# Side-chain swaps in a helical minibinder against Golgi SNAP receptor complex member 2

The starting design is a 75-residue minibinder with two helices joined by a loop. It lies along a helical face of Golgi SNAP receptor complex member 2, a SNARE protein involved in vesicle fusion.

Target: MEPLYQQTHKHVHEIQSHMGRLETADKQALHLVENEIQASIDQIFSQLERLEILSSKEPPHKRQNAKLRVDQLKYDVQHLQTALRNFQHRRCAREQQERQREELLSRTFTTNVSPAPGRGRQGLGGWAELELSTLDRSPLGV

Starting design: SDESARRRRERLIAEFAQLAAEIERLYREIESLLDRLDSGDEDDPRLQREVRKLQRQLNRLRERLFEVQREISAV

The two are predicted to dock like this:
């Protein structure tokens, strides 16, 4: 157990350090950094499966300490996976918004979205009412 | 406004670095305590409780670190 635990512990530590590279990476390098991190996380999950088996086979007087070690690594890896997934989700959402914005701008003359709340949606010809109020799109309850 | 956002981002980056350093320190401390537990022939419930206490602190710092990382990306 000890050699695999030390290897896995170092690996988790290295990935945590690499997570910072997501914030500083070029757009060109970003996918490489993400793929590297995901591959490392996958390898650690595999190592943890082996560690759980080995920890359960430790002598009774060491078994609780082994469990403390393995449980902490499981928490760490699950947390790293969640952090990476959240980063990827925010990036994908940003890219989708940018693509939608570019698509909208390519149809600038015929497609306008009115941001005028307040009166509801009975202005059902959305692009037809884009200028129904001059600049008064704010609520009337000043 | 751009200067305000830049200032906020700089503060978050500094907080990230501080959290990362404290997390590294806690990892080393926890591992040192676990090595002492493994080297001992007897149970040491005080040492085990200290490990669990530090692990909980580590987990709180890690959650804060990821919150800070998310905030940096949003600025």
């Amino acid at each position: 157990m000890e050699p695999l635990y030390q290897q896995t512990h170092k690996h988790v530590h290295e990935i945590q350090s690499h997570m910072g590279r997501l914030e500083t990476a070029d757009k060109q390098a970003l996918h490489l950094v993400e793929n590297e991190i995901q591959a490392s996380i996958d390898q650690i999950f595999s190592q943890l499966e082996r560690l759980e088996i080995l920890s359960s086979k430790e002598p009774p007087h060491k078994r609780q300490n082994a469990k403390l070690r393995v449980d902490q690594l499981k928490y760490d890896v699950q947390h790293l996976q969640t952090a990476l997934r959240n980063f990827q989700h925010r990036r994908c959402a940003r890219e989708q918004q940018e693509r939608q914005r570019e698509e909208l701008l390519s149809r600038t003359f015929t497609t306008n979205v009115s941001p005028a709340p307040g009166r509801g949606r009975q202005g059902l010809g959305g692009w037809a009412e884009l200028e129904l109020s001059t600049l008064d799109r704010s609520p009337l309850g000043v | 406004s751009d200067e305000s956002a830049r200032r906020r981002r700089e503060r978050l980056i500094a907080e990230f670095a501080q959290l990362a350093a404290e997390i590294e320190r806690l990892y080393r401390e926890i591992e040192s305590l676990l090595d002492r537990l493994d080297s001992g022939d007897e149970d040491d419930p005080r040492l085990q409780r200290e490990v669990r206490k530090l692990q909980r602190q580590l987990n709180r710092l890690r959650e804060r670190l990821f919150e800070v990382q998310r905030e940096i990306s949003a600025v």

All structures and outcomes here are computed, with each verdict coming from a predicted interface and none from an assay.

On binder helix 1, Glu31, Asp35 and Asp38 form salt bridges with target Arg69, and Tyr27 hydrogen-bonds to target Asp76. On helix 2, Gln55 hydrogen-bonds to the backbone of target Leu68, Arg62 pairs with target Asp76, and Phe66 rests against target His79, Leu80 and Ala83.

Every swap is made in the binder and compared with the working design, the highest-ranked sequence up to that point.

## Design 1: p.Asp43Pro

With p.Asp43Pro in the loop between the helices, predicted affinity is higher. Aspartate and proline both only graze target His61. Elsewhere, binder Tyr27 gains a hydrogen bond to target Gln16 and binder Gln48 settles against target Gln64, while binder Gln69 loses its bond to the backbone of target Met19. Proline restricts backbone motion, so the benefit may come from a steadier loop. This becomes the working design.

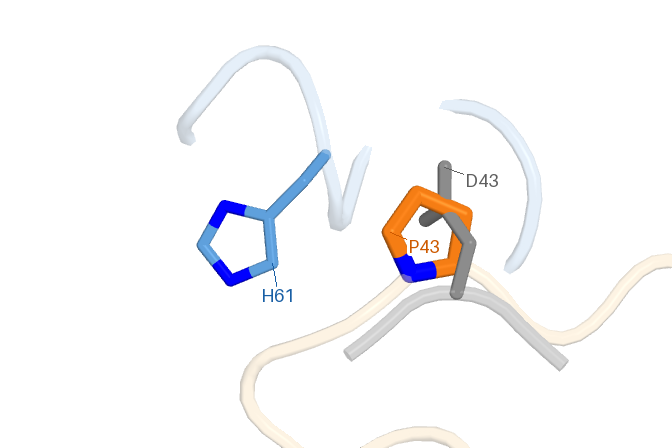
The p.Asp43Pro swap beside target His61, with the old side chain gray, the new one orange and target residues blue. In every panel, a dashed line is a polar contact in that particular model; the text counts only contacts that most of the models share.

## Design 2: p.Arg62Tyr and p.Gln69Asn

The helix 2 pair p.Arg62Tyr and p.Gln69Asn comes out behind in the prediction. The binder adopts a different pose. Tyr62 gives up arginine's salt bridge with target Asp76, instead lying against target Tyr75, Gln78 and His79 and hydrogen-bonding to the backbone there. Asn69 leaves target Glu23 and merely brushes Arg85. The bulky ring or the shorter amide could be responsible, and neither is kept.

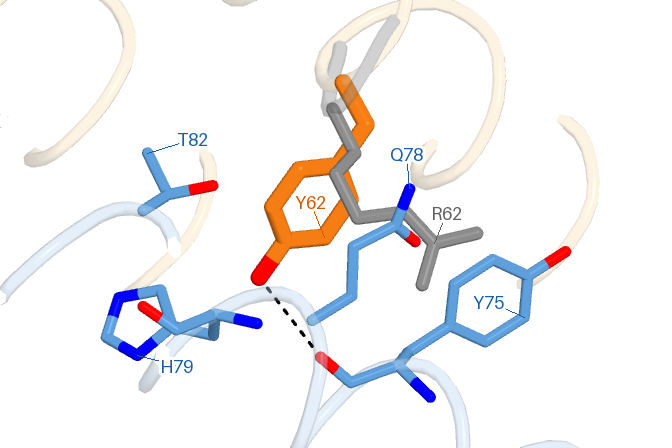
The p.Arg62Tyr swap with target Tyr75, Gln78, His79 and Thr82, the old binder overlaid on the new pose.

## Design 3: p.Ala5Phe and p.Gln55Val

Combining p.Ala5Phe in helix 1 with p.Gln55Val in helix 2 is strongly disfavored by the calculation. No reliable placement emerges, so the new contacts cannot be read. Ala5 has no lasting contact to lose, whereas Gln55 bonds to the backbone of target Leu68 and leans on Gln72. Valine's side chain cannot make that bond, which makes it a suspect, though Phe5 may contribute.

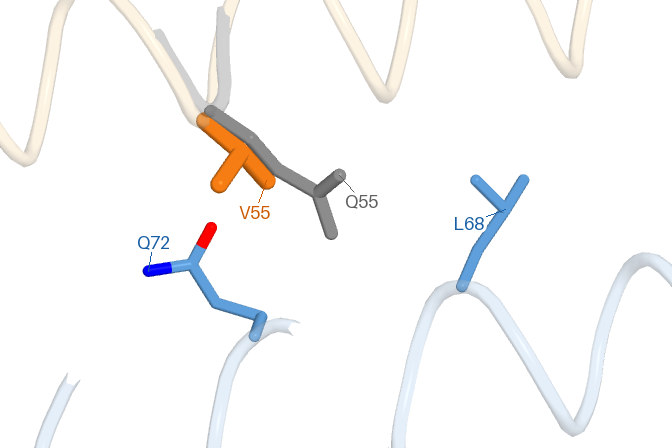
The p.Gln55Val swap near target Leu68 and Gln72, with the variant overlaid on the earlier pose.

## Design 4: p.Glu31Phe

Predicted affinity is much lower after p.Glu31Phe in helix 1. Glutamate forms a salt bridge with target Arg69 and hydrogen bonds with target Tyr5 and Gln6. Phenylalanine sits against Tyr5, Gln6 and His9 but makes none of those polar links, and the contacts gained in design 1 also disappear. A hydrophobic ring seems a poor substitute for a carboxylate in this polar patch.

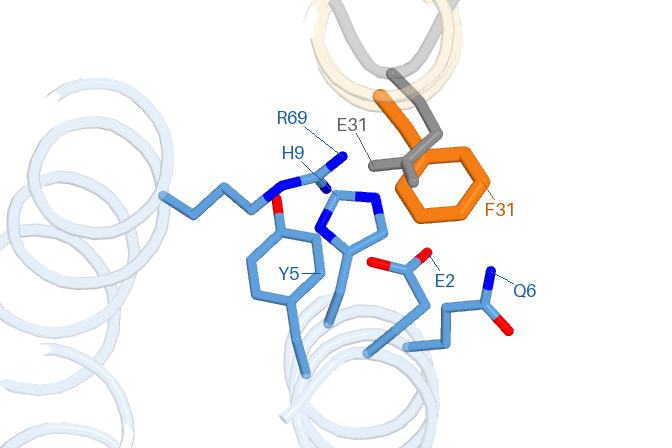
The p.Glu31Phe swap among target Glu2, Tyr5, Gln6, His9 and Arg69.

## Design 5: p.Gln55Asn

On its own, p.Gln55Asn in helix 2 falls far behind in the prediction. The model again cannot place the binder with confidence. Asparagine keeps the amide but is one methylene shorter, which suggests that glutamine's reach to the backbone of target Leu68 matters. Asparagine's weaker preference for helices could add to the loss.

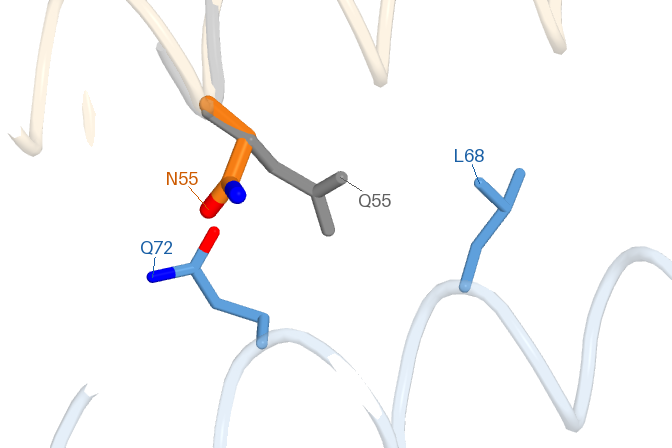
The p.Gln55Asn swap near target Leu68 and Gln72, with the variant overlaid on the earlier pose.

## Design 6: p.Val75Thr

At the binder's C-terminus, p.Val75Thr leaves predicted affinity about the same. Neither residue holds a contact with the target, so the added hydroxyl has no evident partner. The pose shifts and binder Gln69 comes off target Glu23, at no clear cost. Val75 stays.

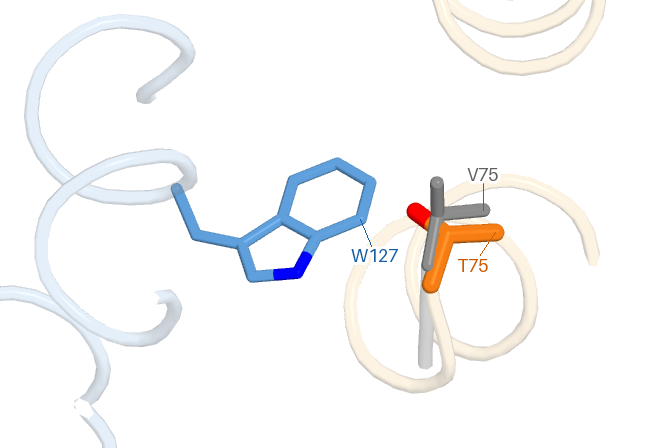
The p.Val75Thr swap and target Trp127, with the old binder overlaid on the new pose.

## Design 7: p.Ile72Met

The calculation is indifferent to p.Ile72Met, near the end of helix 2. Neither hydrophobic side chain makes a steady target contact in this pose, so methionine's flexibility apparently has nothing to exploit. The working design is unchanged.

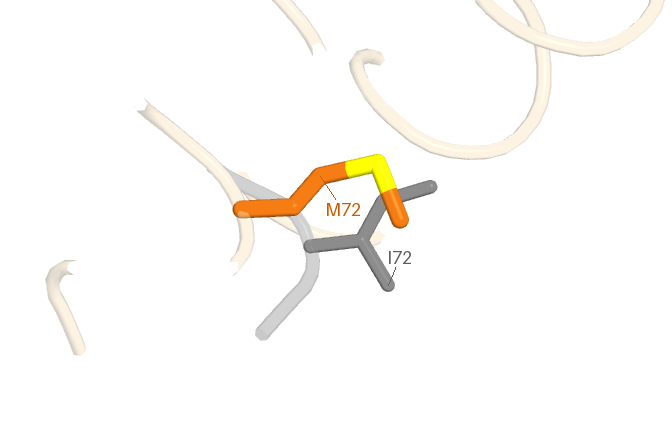
The p.Ile72Met swap, with no target residue close enough to draw.

## Design 8: p.Arg62Val and p.Ser73Phe

Together, p.Arg62Val and p.Ser73Phe in helix 2 come out ahead in the prediction. Val62 surrenders the salt bridge with target Asp76 and nestles against target His79 and Trp127. Phe73 trades serine's hydrogen bond to target Glu23 for contact with target Arg90 and Leu135. The pose shifts, bringing binder Ile30 against target Gln72 and binder Arg52 into a salt bridge with target Asp71, though also near the like charge of Lys67.

Binder Tyr27 and Glu31 lose their bonds to target Gln16 and Tyr5, respectively. New hydrophobic contact plausibly outweighs the polar losses, but neither swap can be credited alone. Both enter the working design.

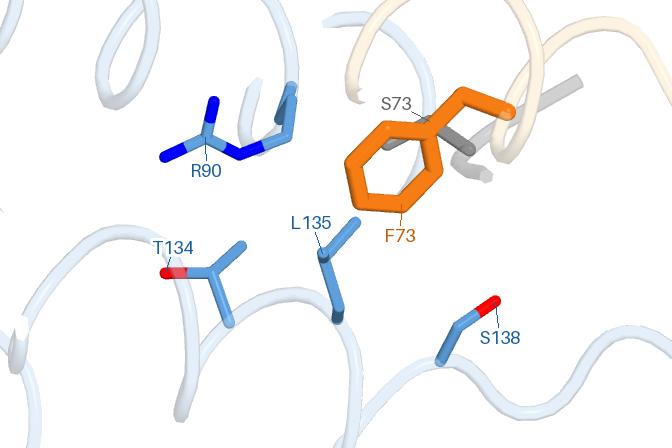
The p.Ser73Phe swap with target Arg90, Thr134, Leu135 and Ser138, the old binder overlaid on the new pose.

## Design 9: p.Gln69Leu

The helix 2 swap p.Gln69Leu is disfavored by the calculation. In the working design, binder Gln69 now hydrogen-bonds to target Arg90 and Glu131. Leucine can do neither and lies against target Met19 in a shifted pose, where binder Ile30 and Pro43 lose contact with target Gln72 and His61. Helix 1 picks up contacts with target Tyr5 and His9, but these apparently do not compensate. Gln69 is retained.

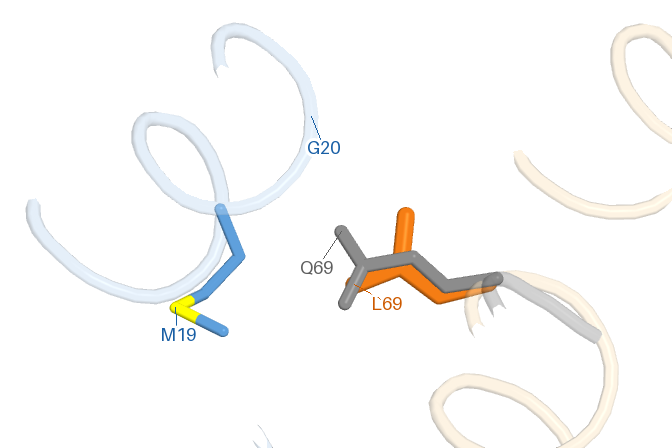
The p.Gln69Leu swap near target Met19 and Gly20, with the old binder overlaid on the new pose.

## Design 10: p.Phe16Trp and p.Arg70Asp

Predicted affinity is higher with p.Phe16Trp in helix 1 and p.Arg70Asp in helix 2. Phe16 rests on target Glu131, Leu132 and Leu135, while the larger tryptophan covers Ala128, Glu129 and Leu132. Arg70 has no stable partner, but Asp70 forms a salt bridge with target Arg90. As the pose shifts, binder Ile13 meets target Leu135 and binder Gln69 loses its bond to Arg90. The broader ring and the complementary charge are both plausible contributors, and the pair is carried forward.

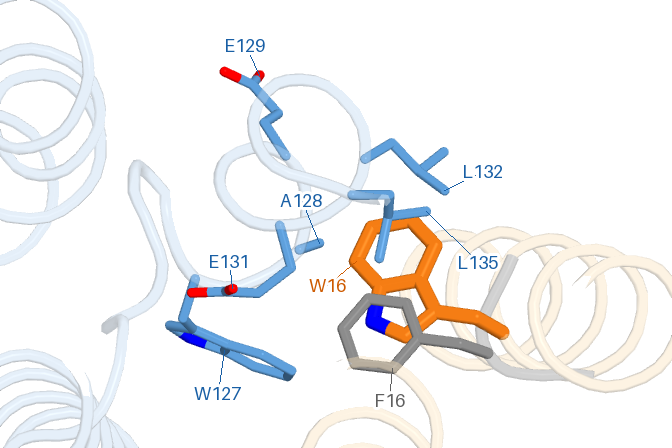
The p.Phe16Trp swap beside target Trp127, Ala128, Glu129, Glu131, Leu132 and Leu135.

## Design 11: p.Arg9Glu and p.Ile13Leu

The helix 1 swaps p.Arg9Glu and p.Ile13Leu finish about level in the prediction. Position 9 stays out of contact with either charge, and Leu13 lacks isoleucine's contact with target Leu135. The pose shifts and the salt bridge from binder Glu31 to target Arg69 also drops out. The contacts do not explain why these losses cost so little. Neither swap is adopted.

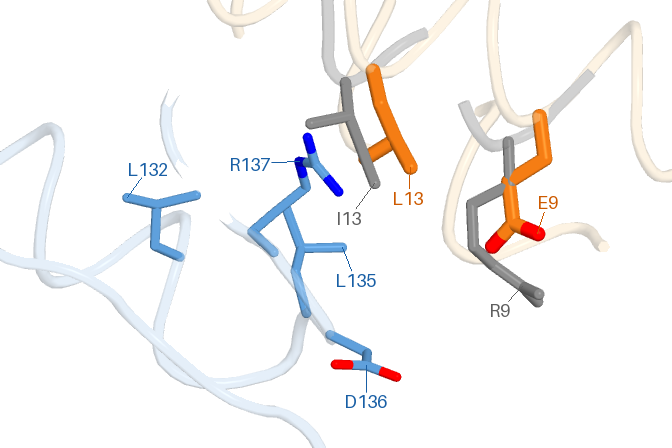
The p.Arg9Glu and p.Ile13Leu swaps with target Leu132, Leu135, Asp136 and Arg137.

## Design 12: p.Arg9Gln

Predicted affinity hardly moves with p.Arg9Gln in helix 1. Glutamine, like arginine, finds no lasting partner, suggesting that charge matters little here. Binder Tyr27 gains contact with target His13, while the links from binder Ile13 to target Leu135 and binder Glu31 to target Arg69 again lapse. Arg9 stays.

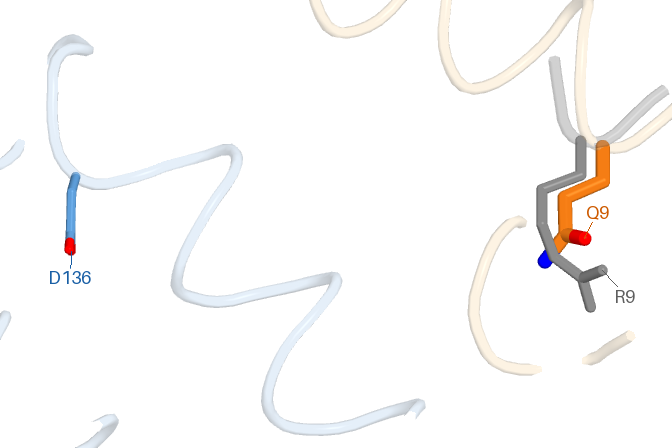
The p.Arg9Gln swap and target Asp136.

## Design 13: p.Glu31Asn and p.Glu63Asp

Pairing p.Glu31Asn in helix 1 with p.Glu63Asp in helix 2 gives much lower predicted affinity. The shorter, neutral Asn31 loses the salt bridge with target Arg69 and finds no replacement. Asp63 gains a hydrogen bond to target His79 where glutamate has no steady contact. The pose shifts and binder Ile13 leaves target Leu135. Removing the charge at 31 is a likely cause, although this design alone cannot show it.

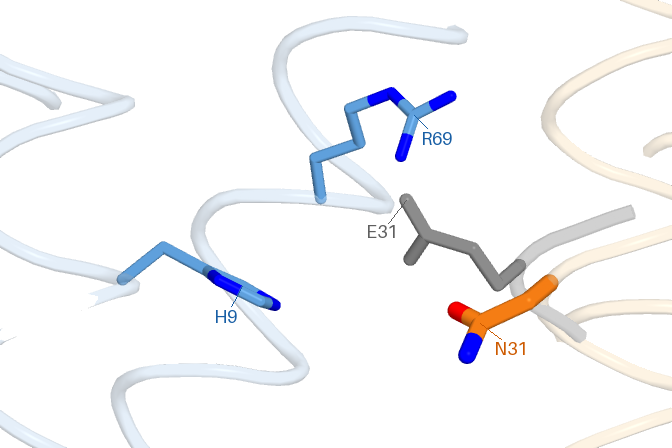
The p.Glu31Asn swap with target His9 and Arg69.

## Design 14: p.Ile30Phe

In helix 1, p.Ile30Phe is heavily disfavored by the calculation. Isoleucine now only skims target Gln72, and phenylalanine makes fuller contact with it. However, the pose shifts, and binder Ile13, Leu34 and Leu37 lose their links to target Leu135, Leu68 and Asn65, respectively, despite new contacts at binder Glu24 and Tyr27. The ring may be too large to fit without unseating the helix.

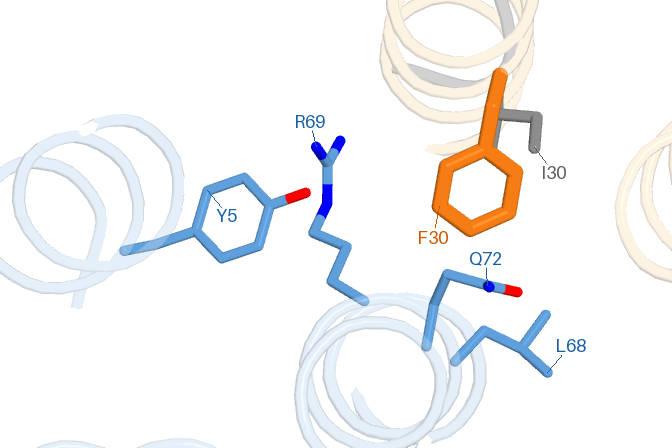
The p.Ile30Phe swap among target Tyr5, Leu68, Arg69 and Gln72, with the old binder overlaid on the new pose.

## Design 15: p.Glu31Asn

Taken alone, p.Glu31Asn comes out far behind in the prediction. As in design 13, this helix 1 position loses its salt bridge with target Arg69, the pose shifts, and binder Ile13 leaves target Leu135. Asparagine is therefore enough to produce a large drop. Because the same bridge lapses harmlessly in designs 11 and 12, what matters may be having a negative charge near Arg69, even without a fixed pairing.

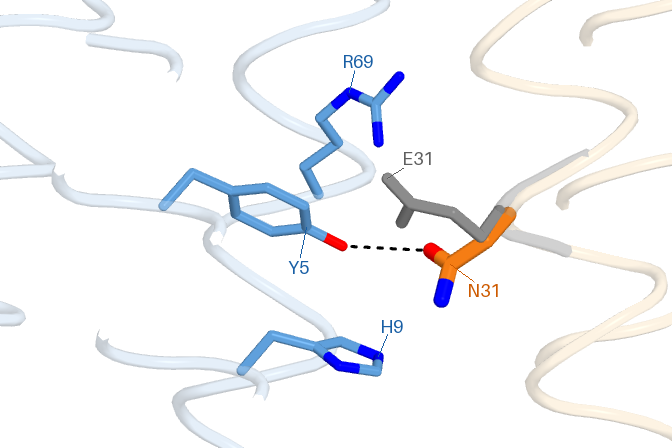
The p.Glu31Asn swap with target Tyr5, His9 and Arg69, the old binder overlaid on the new pose.

## Design 16: p.Glu31Asn and p.Asn59Arg

With p.Glu31Asn joined by p.Asn59Arg in helix 2, predicted affinity is again far lower. Asn31 only brushes target His9 and Gln72. Arg59 keeps asparagine's contact with target Tyr75 but loses the hydrogen bond to His79. In the shifted pose, binder Asp35 also loses its bridge to target Arg69, and binder Phe66 leaves target Ala83. Arg59 provides no rescue, and its own effect is obscured by Asn31.

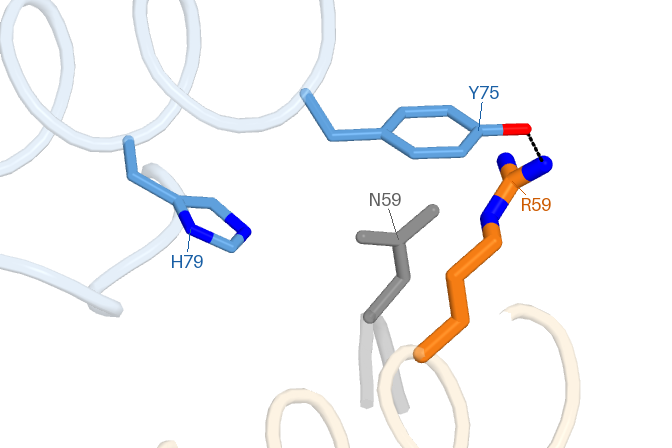
The p.Asn59Arg swap beside target Tyr75 and His79.

## Design 17: p.Asp35Gln and p.Gln55Tyr

The calculation strongly disfavors p.Asp35Gln in helix 1 combined with p.Gln55Tyr in helix 2. Neutral Gln35 trades a salt bridge with target Arg69 for a glancing contact. Tyr55 lies against target Gln72 but lacks glutamine's hydrogen bonds to that residue and to the Leu68 backbone. The pose shifts, with binder Leu34 and Leu37 losing their links to target Leu68 and Asn65. Each swap removes a polar anchor, so either could account for the drop.

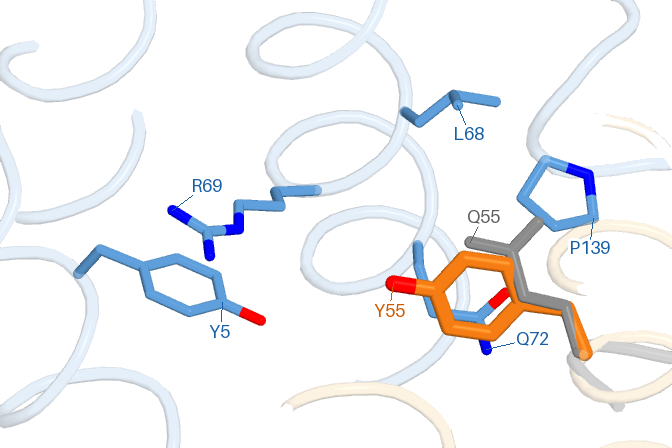
The p.Gln55Tyr swap with target Tyr5, Leu68, Arg69, Gln72 and Pro139, the old binder overlaid on the new pose.

## Design 18: p.Tyr27Ile and p.Leu34Asp

The helix 1 pair p.Tyr27Ile and p.Leu34Asp lands far behind in the prediction. No dependable pose is found. In the working design, Tyr27 hydrogen-bonds to target Asp76 and touches Trp127, while Leu34 lies against target Leu68 and Arg69. Isoleucine lacks the ring and hydroxyl, and aspartate would put a charge beside a leucine. Both are plausible liabilities, and their effects cannot be separated.

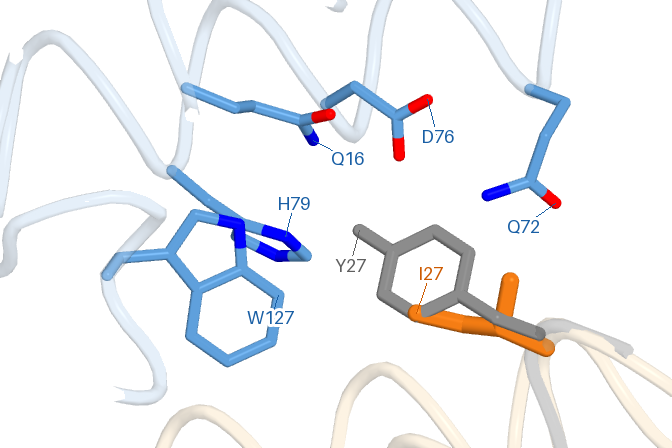
The p.Tyr27Ile swap with target Gln16, Gln72, Asp76, His79 and Trp127, the variant overlaid on the earlier pose.

## The resulting design

Design 10 is the best overall, carrying p.Phe16Trp, p.Asp43Pro, p.Arg62Val, p.Arg70Asp and p.Ser73Phe. Its predicted affinity is much higher than that of the start, and its interface is modelled with confidence.

Final sequence: SDESARRRRERLIAEWAQLAAEIERLYREIESLLDRLDSGDEPDPRLQREVRKLQRQLNRLVERLFEVQDEIFAV

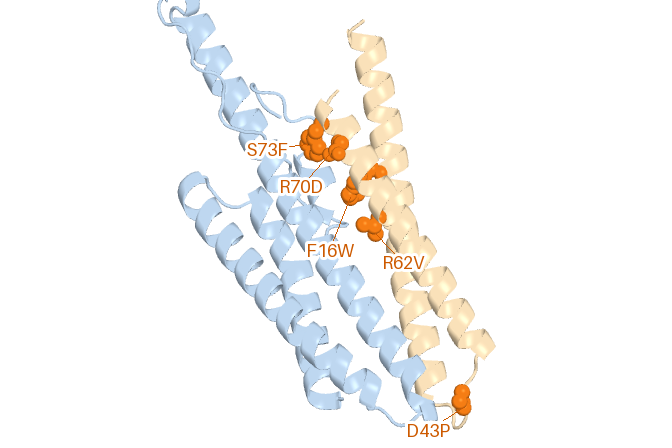
The whole final complex, with the target pale blue, the binder pale orange and side chains that differ from the start as orange spheres.

## What this target wants from a binder

The predictions favor acidic side chains at binder positions 31, 35 and 38, around target Arg69, and a glutamine at 55 that reaches target Gln72 and the Leu68 backbone. Single swaps support Glu31 and Gln55 most directly, along with proline in the connecting loop at 43. Binder Tyr27 against target Asp76, Leu34 against Leu68, and Asn59 and Phe66 along the stretch from Tyr75 to Ala83 also carry the modelled interface, though none is tested alone.

Toward the other end, the calculation favors hydrophobic contact and a matching charge. Binder Trp16 covers target Ala128 to Leu132, compact Val62 meets His79 and Trp127, and both Phe73 and Asp70 engage Arg90. These residues arrive in pairs, so their individual worth is uncertain.

The predictions argue against removing the charge at 31, shortening or otherwise replacing Gln55, putting a bulky ring at 30, or exchanging Gln69 for leucine. The swaps tried at 9, 13, 72 and 75 make little computed difference.